# Designing a Nanobody Against a Fig Retrotransposon Gag Protein

The target is the retrotransposon gag domain-containing protein from Ficus carica.

Target sequence: MDPVRVEEDRDAVTSFYESFPLVFDSTRRTVSLAAWLYDMELIFRTSHIQARLQVSLASRCLRADARLWWMTLGEQAMPERTWGHFRSLVIGRYGPIPAEGADAPPRDPEIYQDMHP

Starting nanobody, numbered sequentially along its chain: EVQLVESGGGLVQPGGSLTLSCAASGSTSGIDPMAWYRQAPGKKRELVAEIDSYGIPIYMDSVKGRFTISRDNAKNSVYLQMNSLRAEDTAVYYCAAEKVRGGRIISPHWGQGTLVTVSS

Structure prediction before any mutation:
Amino acid sequence: MDPVRVEEDRDAVTSFYESFPLVFDSTRRTVSLAAWLYDMELIFRTSHIQARLQVSLASRCLRADARLWWMTLGEQAMPERTWGHFRSLVIGRYGPIPAEGADAPPRDPEIYQDMHP
Amino acid sequence: EVQLVESGGGLVQPGGSLTLSCAASGSTSGIDPMAWYRQAPGKKRELVAEIDSYGIPIYMDSVKGRFTISRDNAKNSVYLQMNSLRAEDTAVYYCAAEKVRGGRIISPHWGQGTLVTVSS
């Protein structure tokens, strides 16, 4: 293992946990799937979590039925360990969620047009 | 602060048994779950079994039926009974615990590891 890569991964993992990530347990109703995904994606962006760590770290935040579901999928059932693939699987199991940007207020075209000289 | 201390590792023949123990001490409120991970040489660390504060266990498929995780909440301890051991079970086994408060992970904790060698 590249020593620089090992140190970078350790720093990223530390930053992830220092953000106090939300746990997800669909049976407890304390956090919606949408809120949990938002929390994960926010932490990934603000703590600069490398793509290769994202699924691993997010899966550690799964609890109860969601943790069991993830463990029963097995590594062979999910050969692509990208965040996009993981996100799609979780939404397929525990969704739906509102479409990203669908709830955003429309930009004011008069103000926005004036800001682009 | 939480400290995790593992014990029970050693050399055992294929088909044999071992019991691993892990005791948590210090600030142990809110620990959920407690777990065993393992790391074989040249491989990434993988979850073996975990048990939540209600006593519900989860196992990786390759150990189901052979390993049993149990938890003694009064002693803040978790145990892994390993039966029918195979050469591929050879690894350093790590105890892990996470503190959770208000639906958020406050801190992860790891033990030092205990070596299990399955060899004739």

Every structure and binding outcome here comes from prediction, and none from measurement.

## CDR3 and the target's Phe20 to Val23 loop

Round 1 changes the binder's Ile105 to Glu. The isoleucine rests against target Tyr17, Pro21, Val23 and Cys61, and its backbone hydrogen-bonds to that of Pro21. Predicted binding is much weaker, and the variant cannot be placed reliably. A carboxylate probably pays too much to shed its water in this largely nonpolar patch. The starting design remains the parent sequence, the best so far, on which each new variant is built.

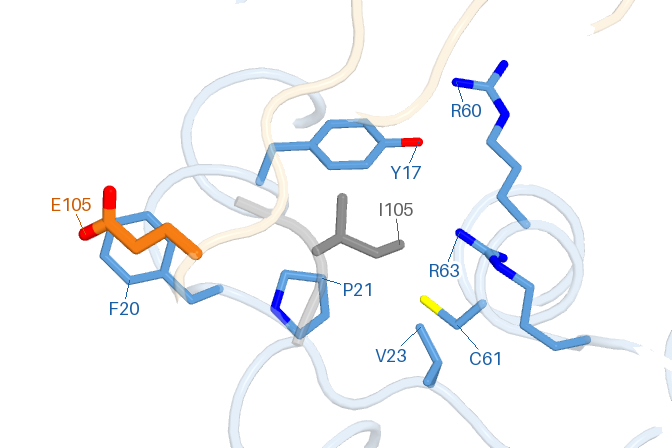
Ile105 to Glu, overlaid on the earlier pose, with the old side chain gray, the new one orange and target residues, including Tyr17, Pro21, Val23 and Cys61, blue. Only one of the repeated predictions is pictured each time, with dashes for its possible hydrogen bonds; the discussion ignores those that don't recur across predictions.

Round 2 combines Ile105 to Val, in the same patch, with Asp32 to Asn in CDR1, where the aspartate only grazes target Arg63. Predicted binding is about the same, and neither replacement is kept. Asn32 makes a backbone hydrogen bond to Arg63. Val105 retains its backbone bond and its packing with target Tyr17 and Pro21, but no longer reaches Val23 or Cys61. A smaller nonpolar side chain seems tolerable, at least in this pairing.

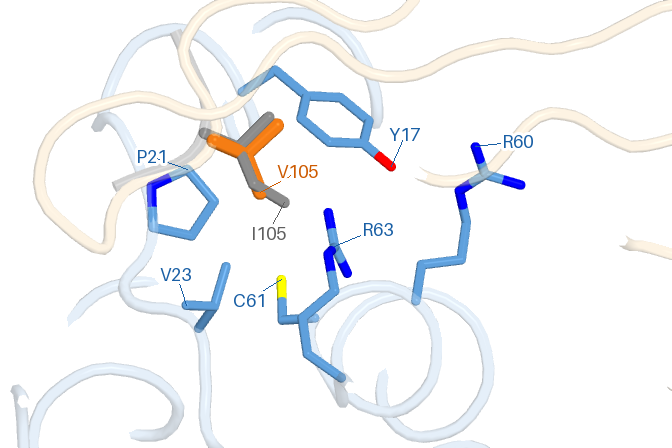
Ile105 to Val, beside target Tyr17, Pro21, Val23 and Cys61.

Round 3 pairs Asp32 to Asn with Gly103 to Tyr. The binder's glycine shares a backbone hydrogen bond with target Val23. Again predicted binding hardly changes, and the parent sequence stands. Tyr103 keeps that bond and adds packing against target Thr30 and Val31, while Asn32, like the aspartate, just brushes Arg63. Extra contact apparently need not bring extra benefit.

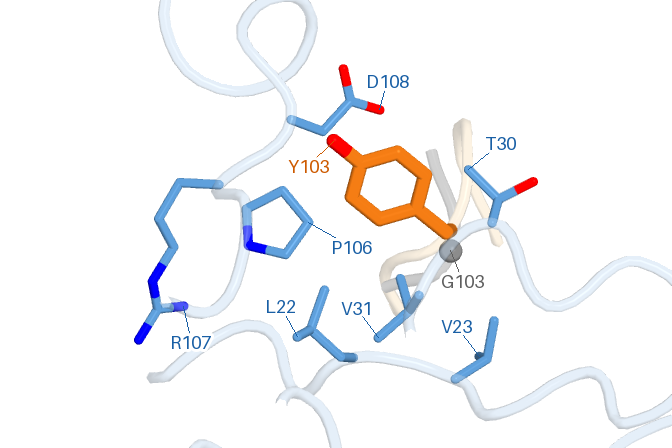
Gly103 to Tyr, with the old binder overlaid on the new pose, near target Val23, Thr30 and Val31.

## CDR1 and the target's Arg63

Round 4 changes the binder's Pro33, which lies against target Arg63, to Trp. Predicted binding is stronger, and Trp33 enters the parent sequence. The tryptophan also packs against Arg63, and the neighboring binder residue Asp32 now forms a salt bridge with that arginine. The broad indole ring may give the arginine a better surface to rest on and help position it for the aspartate.

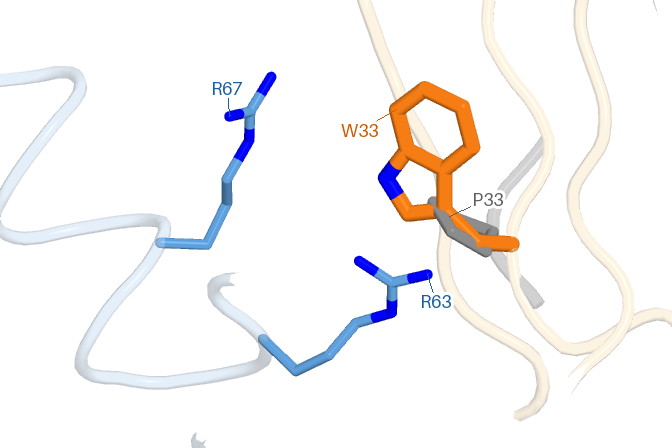
Pro33 to Trp, with target Arg63 and Arg67.

## CDR3 near the target's Phe20 and Asp39

Round 5 changes the binder's Arg104 to Tyr. The arginine hydrogen-bonds to the backbone of target Phe20, lies along Phe20, Pro21 and Leu22, and forms a salt bridge with Asp39. Predicted binding becomes far weaker, with no dependable model of the complex. A neutral ring presumably cannot stand in for the charge pairing.

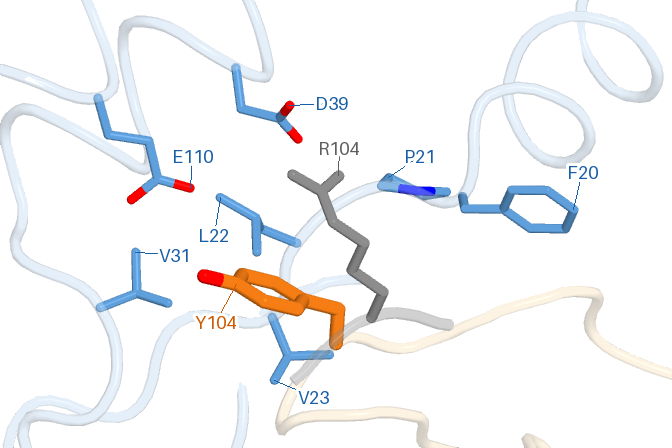
Arg104 to Tyr, overlaid on the earlier pose, near target Phe20, Leu22 and Asp39.

Round 6 tries Arg104 to Ile at the same set of contacts. Predicted binding is much weaker, and the binder's placement is uncertain. Isoleucine offers hydrocarbon for packing, but probably lacks the reach and polar tip that this site favors.

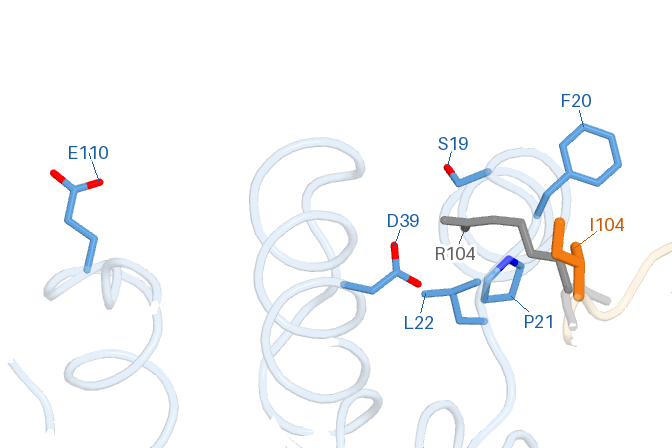
Arg104 to Ile, near target Phe20, Pro21 and Asp39.

In round 7 the replacement is Arg104 to Met. This too gives far weaker predicted binding and no trustworthy pose. Methionine is long and flexible like arginine, which suggests that those properties alone are insufficient.

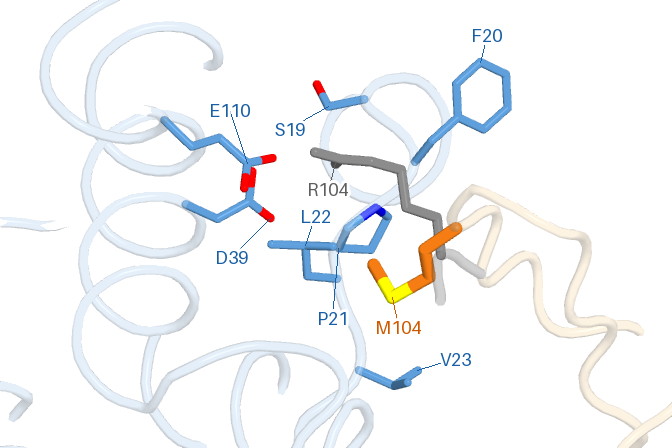
Arg104 to Met, overlaid on the earlier pose, beside target Phe20, Leu22 and Asp39.

Round 8 changes Arg104 to His. Predicted binding is weaker than for the parent sequence. His104 preserves the hydrogen bond to the target's Phe20 backbone and the packing with Phe20 and Leu22, but loses Pro21 and the Asp39 salt bridge. Keeping part of arginine's role may be what limits the loss.

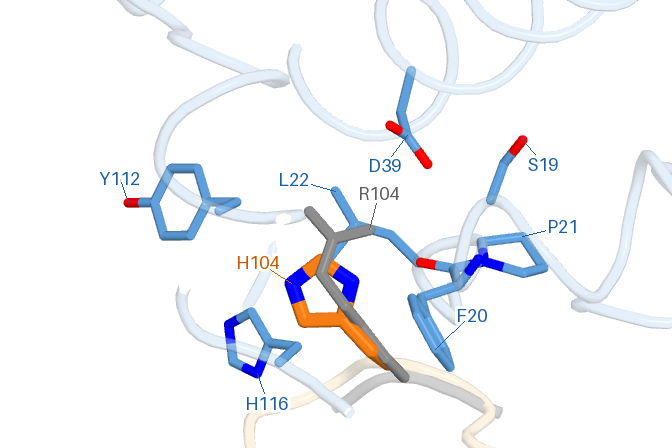
Arg104 to His, with target Phe20, Leu22 and Asp39.

Round 9 tests another ring, with Arg104 to Phe. Predicted binding is much weaker, and no convincing arrangement emerges. The likely shortcoming is a side chain that can form neither a hydrogen bond nor a salt bridge.

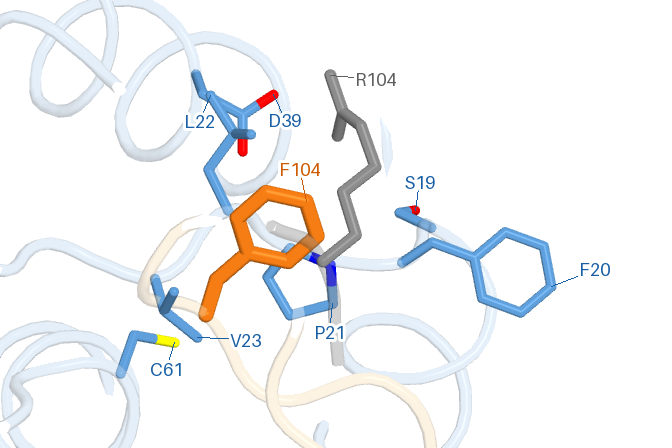
Arg104 to Phe, overlaid on the earlier pose, near target Phe20, Pro21 and Asp39.

Round 10 changes Arg104 to Asn. The result is far weaker predicted binding, again without a reliable pose. Polarity alone seems inadequate when the side chain is short and uncharged. The parent sequence keeps Arg104.

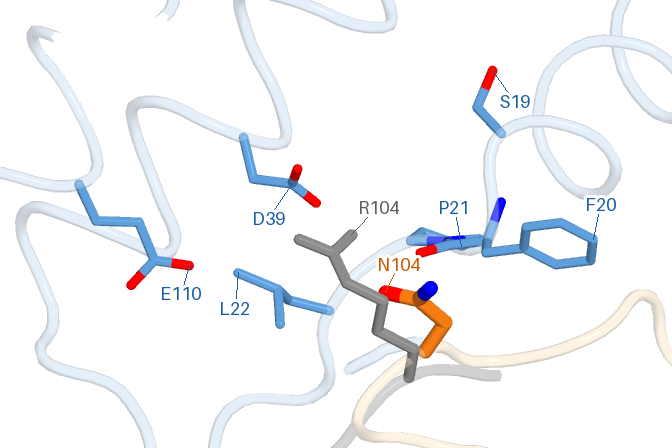
Arg104 to Asn, overlaid on the earlier pose, beside target Phe20, Leu22 and Asp39.

## The flanks of CDR3

Round 11 changes the binder's Glu98, a salt-bridge partner of target Arg63, to Val. Predicted binding is weaker, so Glu98 stays. Val98 makes no lasting contact, and the binder shifts: its Asp32 now packs against target Arg63 and its Asp52 against Arg63 and Arg67, while its Ile58 leaves target Leu68. The new packing apparently fails to repay the lost charge pair.

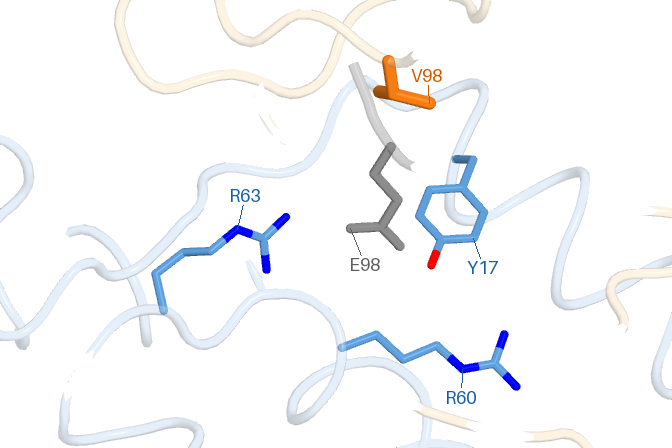
Glu98 to Val, with target Tyr17, Arg60 and Arg63.

Round 12 makes two replacements in the binder, Ile56 to Thr in CDR2 and Ile106 to Val in CDR3. Ile56 has no consistent contact with the target, while Ile106 leans on target Phe20. Predicted binding is stronger, and both are carried forward. Thr56 likewise finds no steady partner and Val106 still meets Phe20, so the contacts do not explain the gain, and neither replacement can be credited alone.

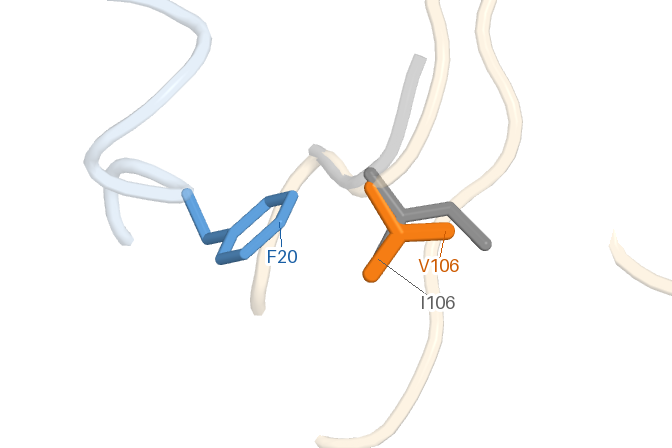
Ile106 to Val, beside target Phe20.

Round 13 changes the binder's Gly103, whose backbone pairs with target Val23, to Arg. Predicted binding is much weaker, and the glycine is retained. Arg103 keeps the backbone bond and adds a salt bridge to target Asp25, a hydrogen bond to Thr30 and packing against Val31, but the binder moves on the target. That shift may cost more than the contacts return. Size alone is an unlikely cause, since tyrosine is tolerated here in round 3.

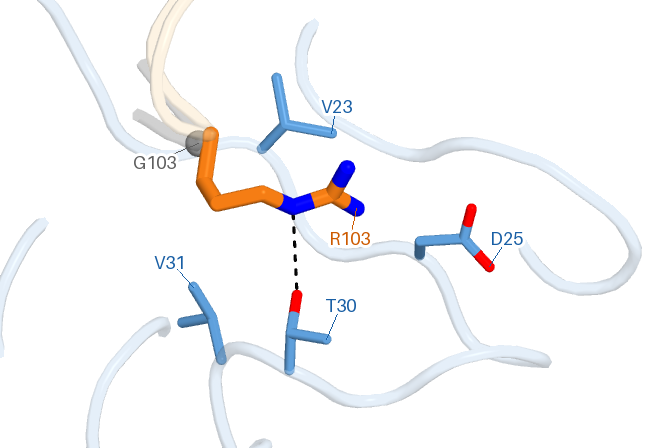
Gly103 to Arg, with target Val23, Asp25, Thr30 and Val31.

## CDR2 and the neighboring loops

Round 14 combines Tyr54 to Lys with Ile58 to Tyr, both in CDR2. In the parent sequence, Tyr54 hydrogen-bonds to target Asp25 and Arg28, and Ile58 sits on a target helix at Arg67, Leu68 and Met71. Predicted binding is far weaker, and the pair is dropped. Lys54 holds no stable contact, Tyr58 touches only Leu68, and the binder's Trp33 loses a contact with target Arg60. Losses at either position could contribute.

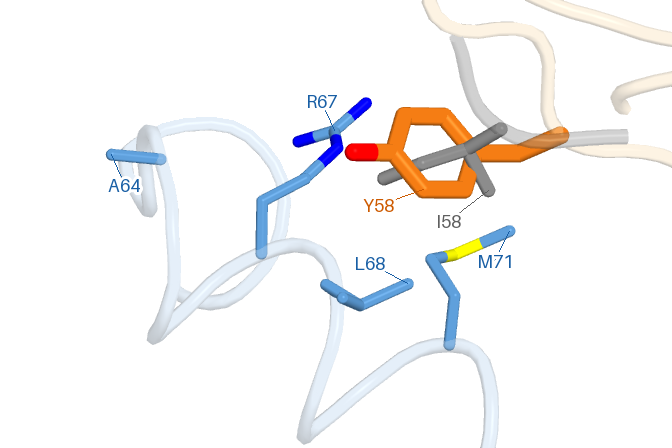
Ile58 to Tyr, near target Ala64, Arg67, Leu68 and Met71.

Round 15 changes Pro108 to Met in CDR3, where the proline rests on target Tyr17. Predicted binding is stronger, and Met108 joins the parent sequence. Yet the methionine has no persistent target contact, and the binder's Ile105 and Val106 lose their packing with target Tyr17 and Phe20, respectively. The contacts offer no explanation, although removing proline's backbone constraint might let the loop settle more comfortably.

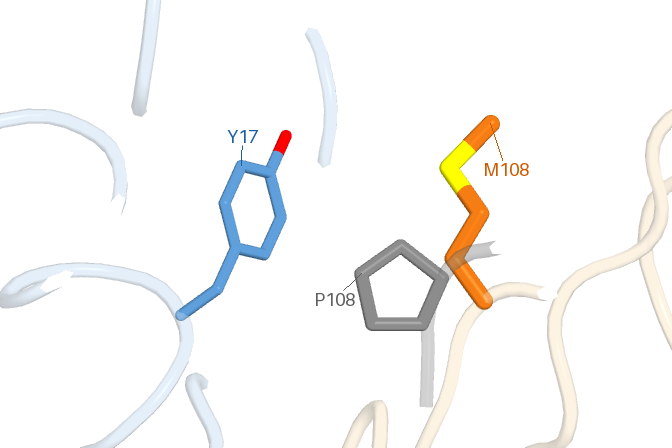
Pro108 to Met, beside target Tyr17.

Round 16 pairs Tyr54 to Asp with Gly103 to Asn. The binder's Tyr54 now packs against target Asp25, Thr27, Arg28 and Ala64 in addition to making its hydrogen bonds, and Gly103 still pairs with target Val23. Predicted binding is much weaker, so neither replacement is kept. Asp54 loses the tyrosine's contacts. Asn103 keeps the backbone bond, hydrogen-bonds to target Thr30 and touches Val31, while binder Ile105 regains target Tyr17. Losing the ring and placing an acid near Asp25 is a plausible cause, but this round cannot separate the two replacements.

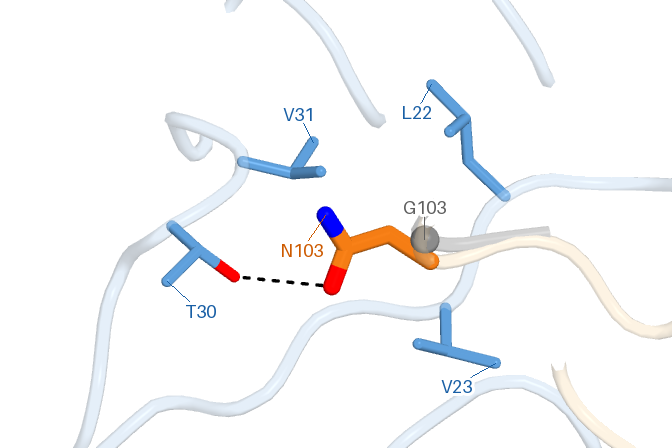
Gly103 to Asn, with target Leu22, Val23, Thr30 and Val31.

Round 17 changes Arg104 to Pro in CDR3, where the arginine still engages target Phe20, Pro21, Leu22 and Asp39. Predicted binding is far weaker, the complex cannot be modelled with confidence, and Arg104 stays. Proline removes the long, charged side chain and may also distort the backbone bonds on either side.

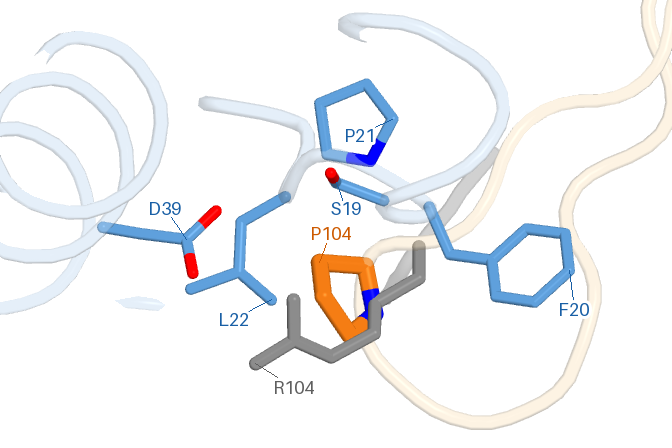
Arg104 to Pro, overlaid on the earlier pose, near target Phe20, Pro21 and Asp39.

Round 18 tests the binder's Ile58 to Tyr on its own, at the contact with target Arg67, Leu68 and Met71. Predicted binding is weaker, and the isoleucine remains. Tyr58 lies against Met71 and hydrogen-bonds to its backbone, but gives up Arg67 and Leu68. A compact aliphatic side chain seems to fit this helix better. The larger loss in round 14 suggests that Tyr54 to Lys carries a cost of its own.

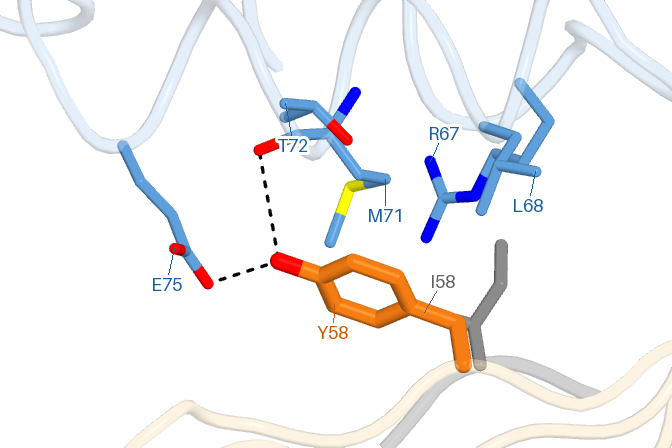
Ile58 to Tyr, with target Arg67, Leu68, Met71 and Glu75.

Round 19 combines Asp32 to Asn with Glu50 to Asn. These binder acids form salt bridges with target Arg63 and Arg67, respectively. Predicted binding is much weaker, and the parent sequence is unchanged. Neither asparagine keeps a steady hold on the target, and binder Tyr54 loses its hydrogen bond to target Asp25 and its packing with Asp25 and Thr27. The missing negative charges are the likely cause, though the share of each is unknown.

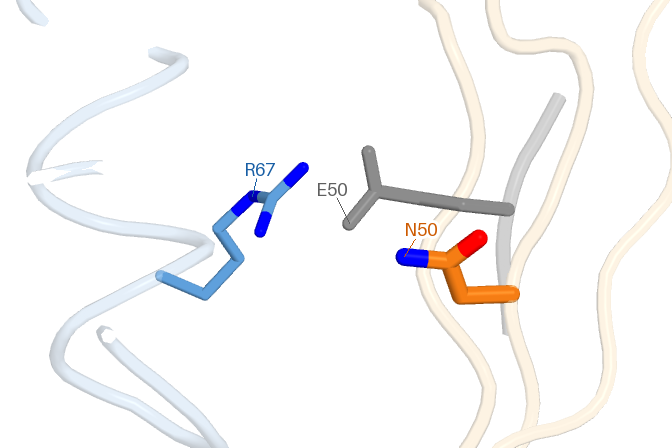
Glu50 to Asn, beside target Arg67.

## The whole interface

The best design carries Pro33 to Trp, Ile56 to Thr, Ile106 to Val and Pro108 to Met. Its predicted binding is much stronger than that of the starting nanobody, and its interface is modelled with confidence.

Final sequence: EVQLVESGGGLVQPGGSLTLSCAASGSTSGIDWMAWYRQAPGKKRELVAEIDSYGTPIYMDSVKGRFTISRDNAKNSVYLQMNSLRAEDTAVYYCAAEKVRGGRIVSMHWGQGTLVTVSS

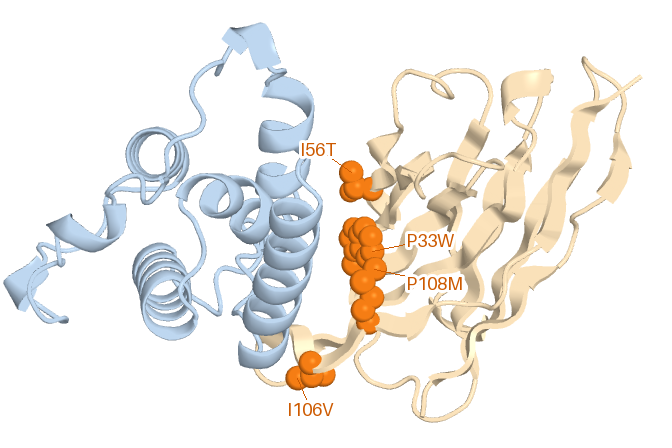
The final complex, with the target pale blue, the binder pale orange and side chains that differ from the start as orange spheres.

The predictions favor a CDR3 that pairs its backbone with target Val23 and Pro21 through binder positions 103 and 105. Between them, position 104 calls for arginine, which both packs along the target loop and reaches Asp39. Position 105 suits a branched nonpolar side chain, and binder Val100 adds packing against target Val23.

Around the target's arginines, the predictions favor binder acids: Asp32 and Glu98 for Arg63, with Trp33 alongside, and Glu50 for Arg67. In CDR2 they also favor Tyr54 against target Asp25 and Arg28, and Ile58 against the helix bearing Leu68 and Met71. Met108 and the Thr56 and Val106 pair are preferred for reasons the contacts do not reveal.

On the same predicted evidence, a binder should avoid replacing Arg104, neutralizing the acids that face the target's arginines, or placing glutamate at 105, arginine at 103 or tyrosine at 58. Charged replacements for Tyr54 also look unfavorable, although they appear only alongside other changes.